Side-chain substitutions in a minibinder against FlbT

The target was the flagellar biosynthesis repressor FlbT from Hyphomicrobiales, or possibly one domain of it: MIISLKPKSKFYLNGAVVQVDRKVNVQLLNDAVFLLDIHVMQEADARTPLRQLYFVLQAALMDPKSAPAVHGLLASMLPALNSSFENAEVLAGLQVVAKQIGSERYFDAMKTIRGLFPIEDDILRPKSTESAEPIVTVSAA

The starting design was a minibinder of 65 residues: NKEELLEQALEKLKELYKFFAERAEEEEEDDDDDERGYIFRRILRVLERIYEWYEERLKELERQQ

The two are predicted to dock like this:
Amino acid sequence: MIISLKPKSKFYLNGAVVQVDRKVNVQLLNDAVFLLDIHVMQEADARTPLRQLYFVLQAALMDPKSAPAVHGLLASMLPALNSSFENAEVLAGLQVVAKQIGSERYFDAMKTIRGLFPIEDDILRPKSTESAEPIVTVSAA
Amino acid sequence: NKEELLEQALEKLKELYKFFAERAEEEEEDDDDDERGYIFRRILRVLERIYEWYEERLKELERQQ
Repeated sequence: MIISLKPKSKFYLNGAVVQVDRKVNVQLLNDAVFLLDIHVMQEADARTPLRQLYFVLQAALMDPKSAPAVHGLLASMLPALNSSFENAEVLAGLQVVAKQIGSERYFDAMKTIRGLFPIEDDILRPKSTESAEPIVTVSAA
Repeated sequence: NKEELLEQALEKLKELYKFFAERAEEEEEDDDDDERGYIFRRILRVLERIYEWYEERLKELERQQ
């Protein structure tokens, strides 16, 4: 796998935070736990159920020592999410994510979850009458 | 059942929160490793938000009985 890195961008490699001083290409010749800067979800964006799932998974890539604890939470979140969505494409995607997480293919799982974001956005439009509440909880009751 | 699923997630959220809180506390003792402390504090804030979402969902289900 070849990774293209921008100058001064940070990325995660086996839990280390790495920054390069110039544009470089890095080839991974074997397996590593990594998270690319372009795939990092910011705290402010973790406001929907599927984005929250993404962020929890991301934490295991940021800190691989936490992966067993993160996996424990994911095992509870996935069934809860399956019970919360009715959309067939989201449910099918969550089954794929569960298999990818169970095989420790976290990079692939994050890619699958990102593919669900447009669908989640469509479901969570303000006119939705049955969905979980929007991620904005400031006025939540 | 849905209530049991949410309760299990809430318990695991508490466990993971405690785990990262302990790691964040350890990093505060090392001034040279601010990058990791920053990462853990952001994770903690998101975990609090997720906990609130699941807790509210559980309350909604209890009201629907």

All structures and binding effects described here were predicted computationally, and none is an experimental finding.

The site was mostly helical, and two binder helices covered it. The first ran along a largely uncharged stretch of the target from Ser66 to Ser83, including Ala69, Val70, Leu73 and Ser76. The second lay against target Gln52, Phe55, Ala59 and Met62. Salt bridges joined binder Arg23 and Arg36 to target Asp63, binder Glu35 to target Lys10, and binder Arg45 to target Glu43. Each step made substitutions in the reference, meaning the best binder design so far, and was judged against it.

1. Serine in place of Phe20, together with leucine in place of Ile50, was predicted to diminish binding greatly. In the starting design, Phe20 rested on target Ala59, Ser66 and Val70, and Ile50 on target Gln52. The variant could not be placed reliably on the target, so its contacts were unknown. Exchanging a large aromatic ring for a small polar group plausibly removed important packing, although the leucine may have contributed. The starting design remained the reference.

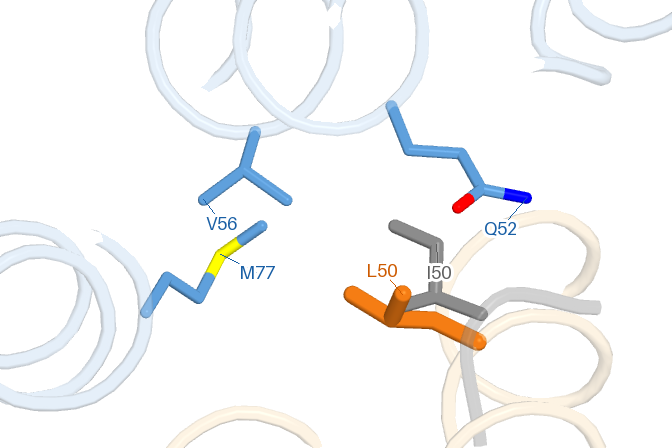
Leucine in place of Ile50 near target Gln52, Val56 and Met77, with the old side chain gray, the new one orange and target residues blue. Each close-up shows one of several predicted models, with close polar atoms joined by dashes; the text counts only contacts that most of the models share.

2. With aspartate in place of Lys12, predicted affinity was higher. The lysine, on the first helix, had lain against target Gly72, Leu73 and Ser76. Aspartate kept the packing with Gly72 and Leu73 and formed a hydrogen bond to Ser76, suggesting that a short hydrogen-bond acceptor suited this spot better than a long, flexible cation. Nearby, binder Gln8 gained contact with that serine as binder Ala9 drew away. This design became the reference.

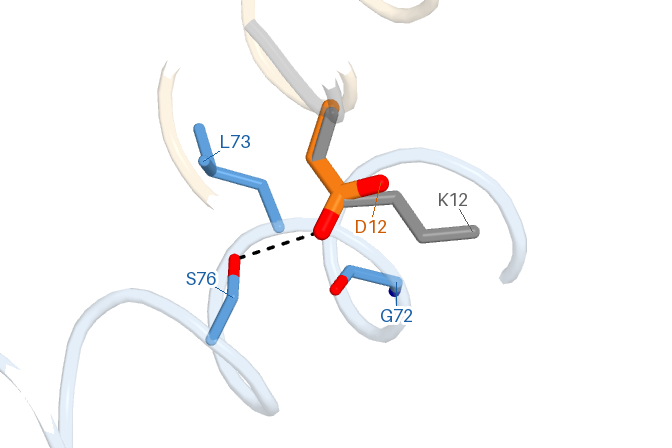
Aspartate in place of Lys12, with target Gly72, Leu73 and Ser76.

3. Valine in place of Ala9 and threonine in place of Arg42 were together expected to enhance affinity. Ala9 had only grazed target Leu73 and Ser76, whereas the larger valine settled against Ser76. On the second helix, threonine touched target Glu43, as arginine had. Better filling of a small gap at position 9 was a plausible explanation, but neither substitution was tested alone. Both were carried forward with Asp12 in the new reference.

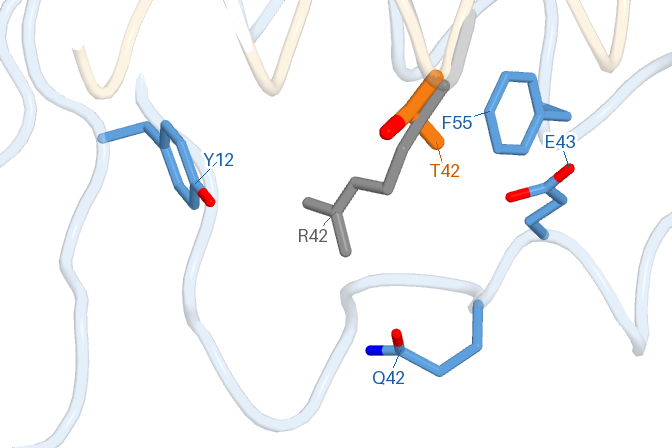
Threonine in place of Arg42, with target Tyr12, Gln42, Glu43 and Phe55.

4. Glycine in place of Ile43 gave a design expected to be a weaker binder. The isoleucine had reached from the second helix to target Phe55 and Ala59; glycine scarcely met Phe55, and binder Phe20 and Glu35 also lost some packing. Glycine offers no side chain to cover a hydrophobic patch and tends to loosen helices, and either effect could have mattered. Ile43 was retained.

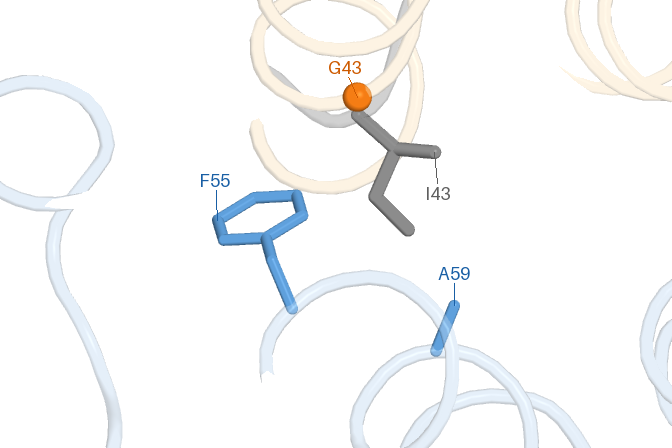
Glycine in place of Ile43, with target Phe55 and Ala59.

5. Tyrosine in place of Arg57 left predicted affinity about the same. Arg57, toward the end of the second helix, had brushed target Ser139 and Ala140. Tyrosine lay against target Ser84 and Val138 and formed a hydrogen bond to Ser84. These added contacts at the edge of the site brought no clear benefit, and the reference was kept.

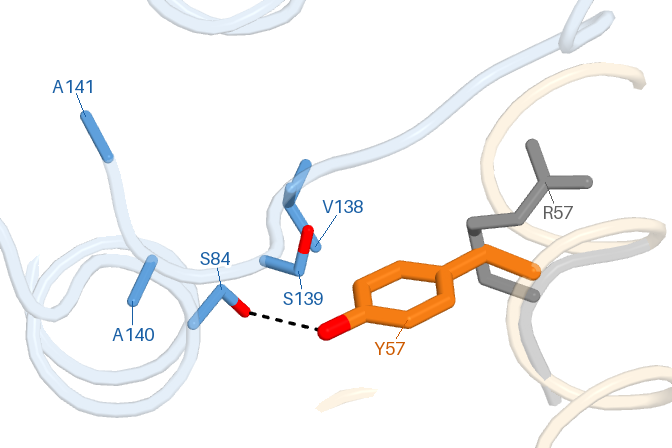
Tyrosine in place of Arg57, with target Ser84, Val138, Ser139 and Ala140.

6. Serine in place of Asp32 was neither superior nor inferior by the score. This position sat in the loop between the binder's helices, where neither residue made lasting contact with the target. One small polar side chain apparently served as well as another, and Asp32 stayed.

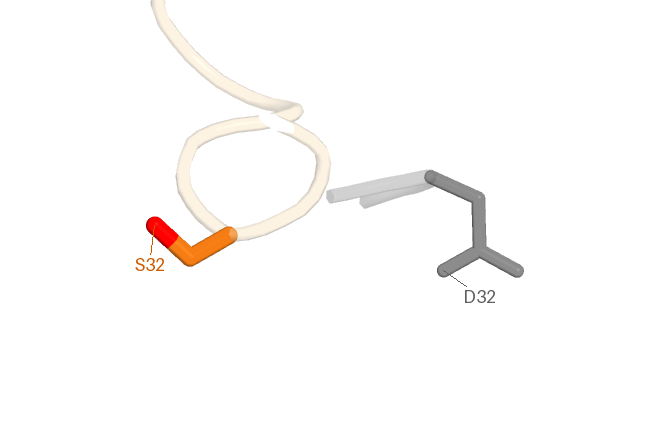
Serine in place of Asp32, with the old binder overlaid on the new pose and no target residue near enough to draw.

7. Tryptophan in place of Val9, combined with threonine in place of Asp12, was expected to reduce affinity sharply. Valine had touched target Ser76, but tryptophan lay on Met77. Threonine preserved the hydrogen bond to target Ser76 while giving up aspartate's packing with Gly72 and Leu73. The binder shifted, and its Lys2, Gln8 and Leu13 lost their packing, despite gains elsewhere. The bulky indole may have displaced the first helix, although its effect could not be separated from threonine's. Neither was adopted.

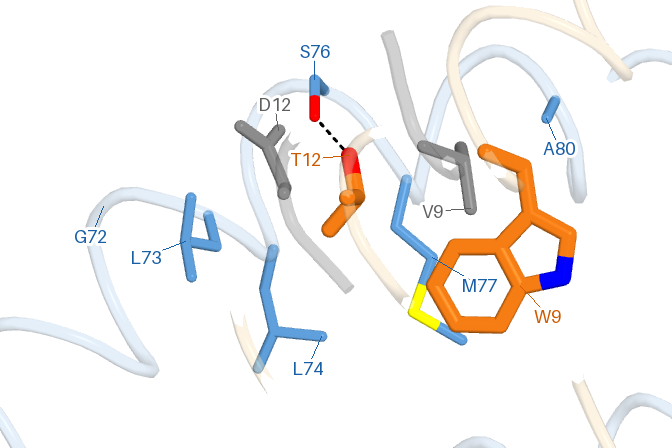
Tryptophan in place of Val9 and threonine in place of Asp12, with target Gly72, Leu73, Ser76 and Met77.

8. Alanine in place of Glu11 was predicted to leave binding essentially unchanged. Although next to binder Asp12 on the first helix, neither residue engaged the target steadily. Adjacent side chains in a helix point about a hundred degrees apart, which probably explained the indifference. The reference stood.

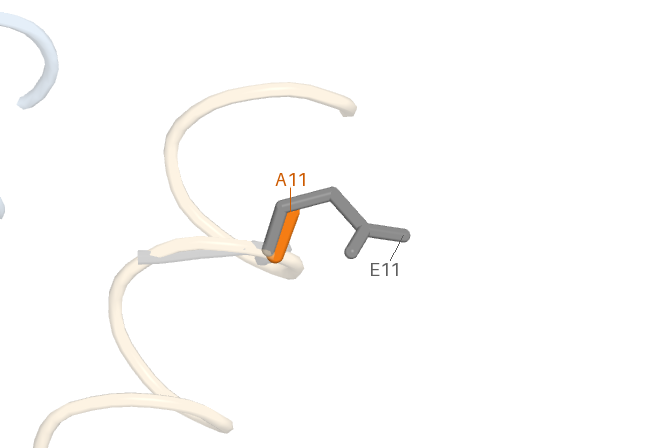
Alanine in place of Glu11, with no target residue within drawing range.

9. With glutamate in place of Tyr38 and glutamine in place of Arg49, predicted affinity hardly moved. Position 38 had no stable target partner before or after. Arg49 had donated a hydrogen bond to the backbone of target Glu43, but also lay against the similarly charged target Arg47. Glutamine only skimmed both, so relief from repulsion may have offset the lost bond. The pair was not carried forward.

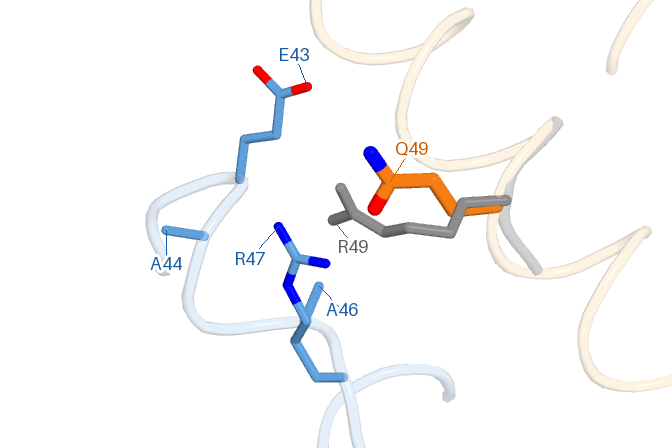
Glutamine in place of Arg49, with target Glu43, Ala44, Ala46 and Arg47.

10. Threonine in place of Leu5, paired with glutamine in place of Arg49, was about level with the reference by the score. Leu5, early in the first helix, had covered target Pro79 and Ala80, while the shorter threonine reached only Ala80. Glutamine again largely withdrew from target Glu43 and Arg47, and binder Lys2, Asp12 and Glu35 lost some packing. This end of the interface seemed to tolerate thinner coverage. The reference was unchanged.

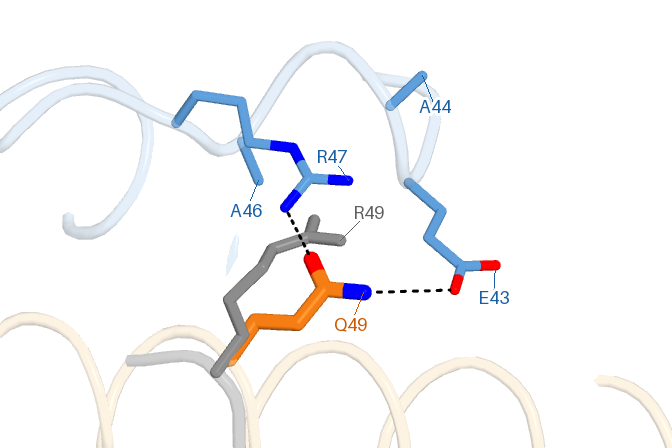
Glutamine in place of Arg49, beside target Glu43, Ala44, Ala46 and Arg47.

11. Threonine in place of Leu13 and methionine in place of Leu44 were expected to have little effect on affinity. Threonine kept only a trace of leucine's contact with target Leu73, and position 44 had no steady partner in either form. Binder Leu16 gained contact with target Leu73, perhaps compensating, while the packing of binder Phe19 and Phe20 rearranged. Both original leucines were retained.

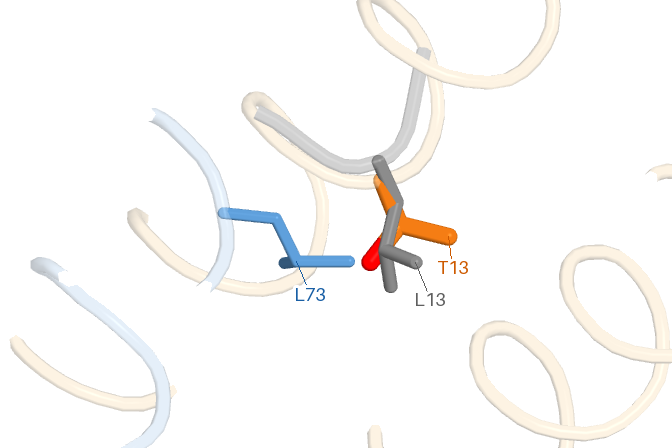
Threonine in place of Leu13, with target Leu73.

12. Valine in place of Leu6 plus aspartate in place of Leu13 made predicted affinity far lower. Leu6 had made glancing contact with target Ala80, and Leu13 had rested on target Leu73; no dependable arrangement emerged for the new complex. Since threonine had been tolerated at position 13, the cost of burying a charge against a leucine was a likelier cause than lost bulk. A contribution from valine could not be excluded, and both were discarded.

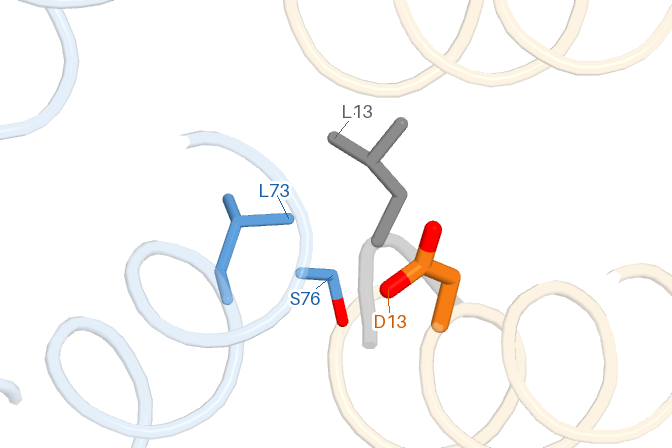
Aspartate in place of Leu13, with target Leu73 and Ser76.

13. Glutamine in place of Arg49, now on its own, was predicted neither to boost nor to diminish binding appreciably. The hydrogen bond to the backbone of target Glu43 disappeared, as did the close approach to target Arg47 and the packing of binder Thr42 on that glutamate. This supported the inference that arginine's favorable and unfavorable interactions roughly cancelled. Arg49 stayed in the reference.

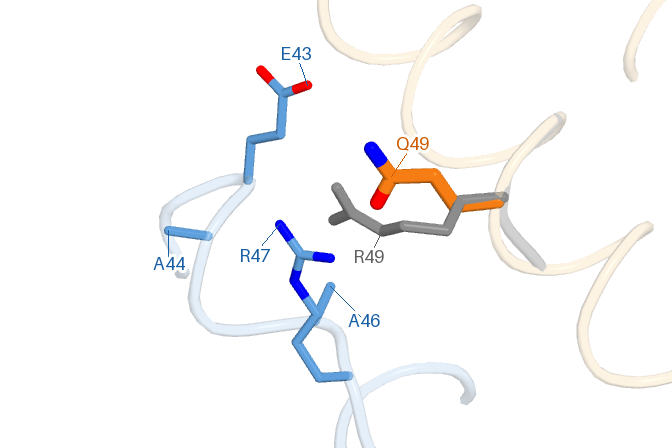
Glutamine in place of Arg49, shown among target Glu43, Ala44, Ala46 and Arg47.

14. Tyrosine in place of Phe40, with methionine in place of Leu44, was expected to yield a binder of similar strength. Tyrosine kept the ring's contact with target Asp63 and added a hydrogen bond to it, while position 44 again stayed clear of the target. Binder Phe19 and Phe20 each lost some packing. The new bond may merely have replaced one to water, or been offset by those losses. Neither substitution was kept.

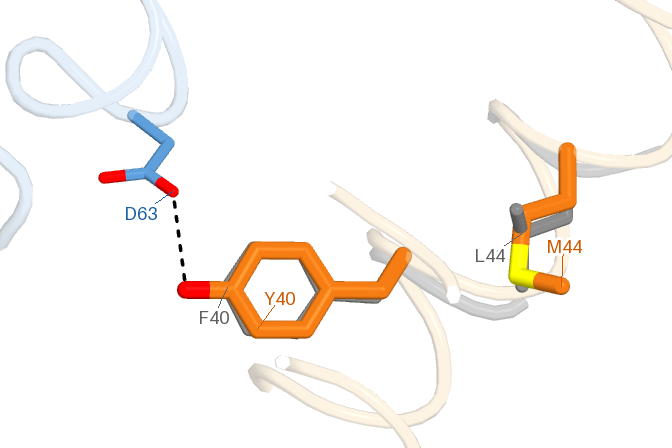
Tyrosine in place of Phe40 and methionine in place of Leu44, with target Asp63.

15. Lysine in place of Leu6 and methionine in place of Arg23 produced no clear change in predicted affinity. Position 6 exchanged a faint contact with target Ala80 for one with Ser84. Methionine held no steady contact, giving up arginine's salt bridge to target Asp63 but also its proximity to the positive target Lys65. As at position 49, an attraction and a repulsion may have been removed together. The reference remained as it was.

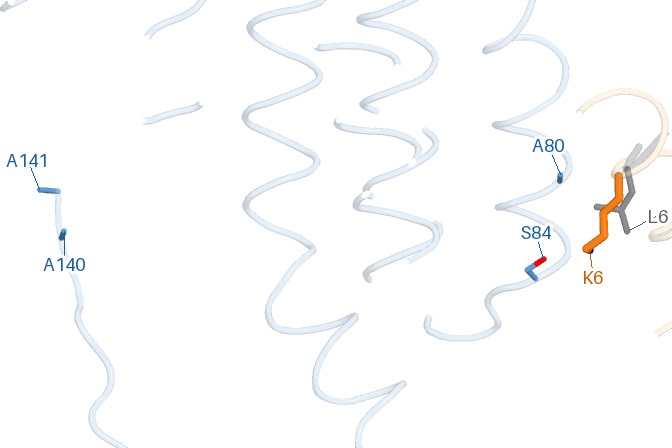
Lysine in place of Leu6, with target Ala80, Ser84, Ala140 and Ala141.

16. Methionine in place of Ile39 together with proline in place of Leu47 was far inferior by the score. Methionine kept isoleucine's contact with target Met62 and also reached target Tyr12. Proline lost leucine's slight touch on target Val56, and binder Asp12, Phe20 and Glu35 shed some packing. These modest changes did not readily explain the drop. Proline cannot donate a backbone hydrogen bond and may have disrupted the second helix, though it was not tested alone. The pair was set aside.

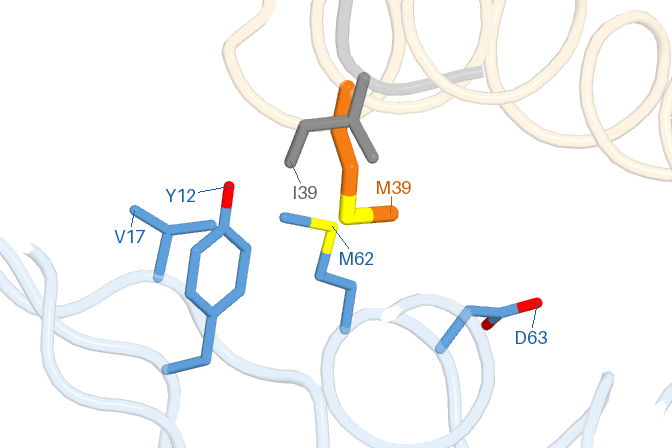
Methionine in place of Ile39, with target Tyr12, Val17, Met62 and Asp63.

The best design overall came from step 3, carried Val9, Asp12 and Thr42, and was expected to be a stronger binder than the start: NKEELLEQVLEDLKELYKFFAERAEEEEEDDDDDERGYIFRTILRVLERIYEWYEERLKELERQQ

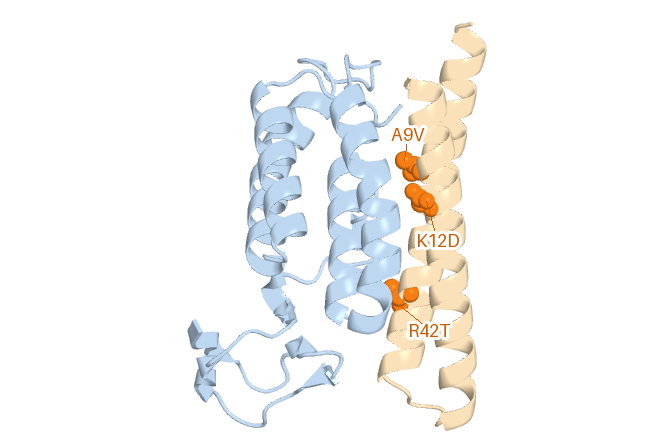
The whole final complex, with the target pale blue, the binder pale orange and side chains that differ from the start as orange spheres.

Against FlbT, the predictions favored two intact helices with closely fitted side chains. On the binder's first helix, they favored aspartate at position 12, hydrogen-bonded to target Ser76, and a compact valine at position 9, whose benefit was seen only alongside Thr42. Hydrophobic bulk around target Phe55 and Ala59 appeared to carry the center of the interface, with direct evidence for binder Ile43 and evidence from a paired change for Phe20. Binder Glu35, Arg36 and Arg45 supplied complementary charges to target Lys10, Asp63 and Glu43, respectively, but were never varied.

The predictions disfavored glycine at binder position 43 and, with the doubt attached to paired substitutions, serine at 20, tryptophan at 9 with threonine at 12, a negative charge at 13 and proline at 47. They were largely indifferent to the changes tried at positions without target contact, to extra hydrogen bonds from positions 40 and 57, and to replacing Arg23 or Arg49, each of which sat near a positive target residue.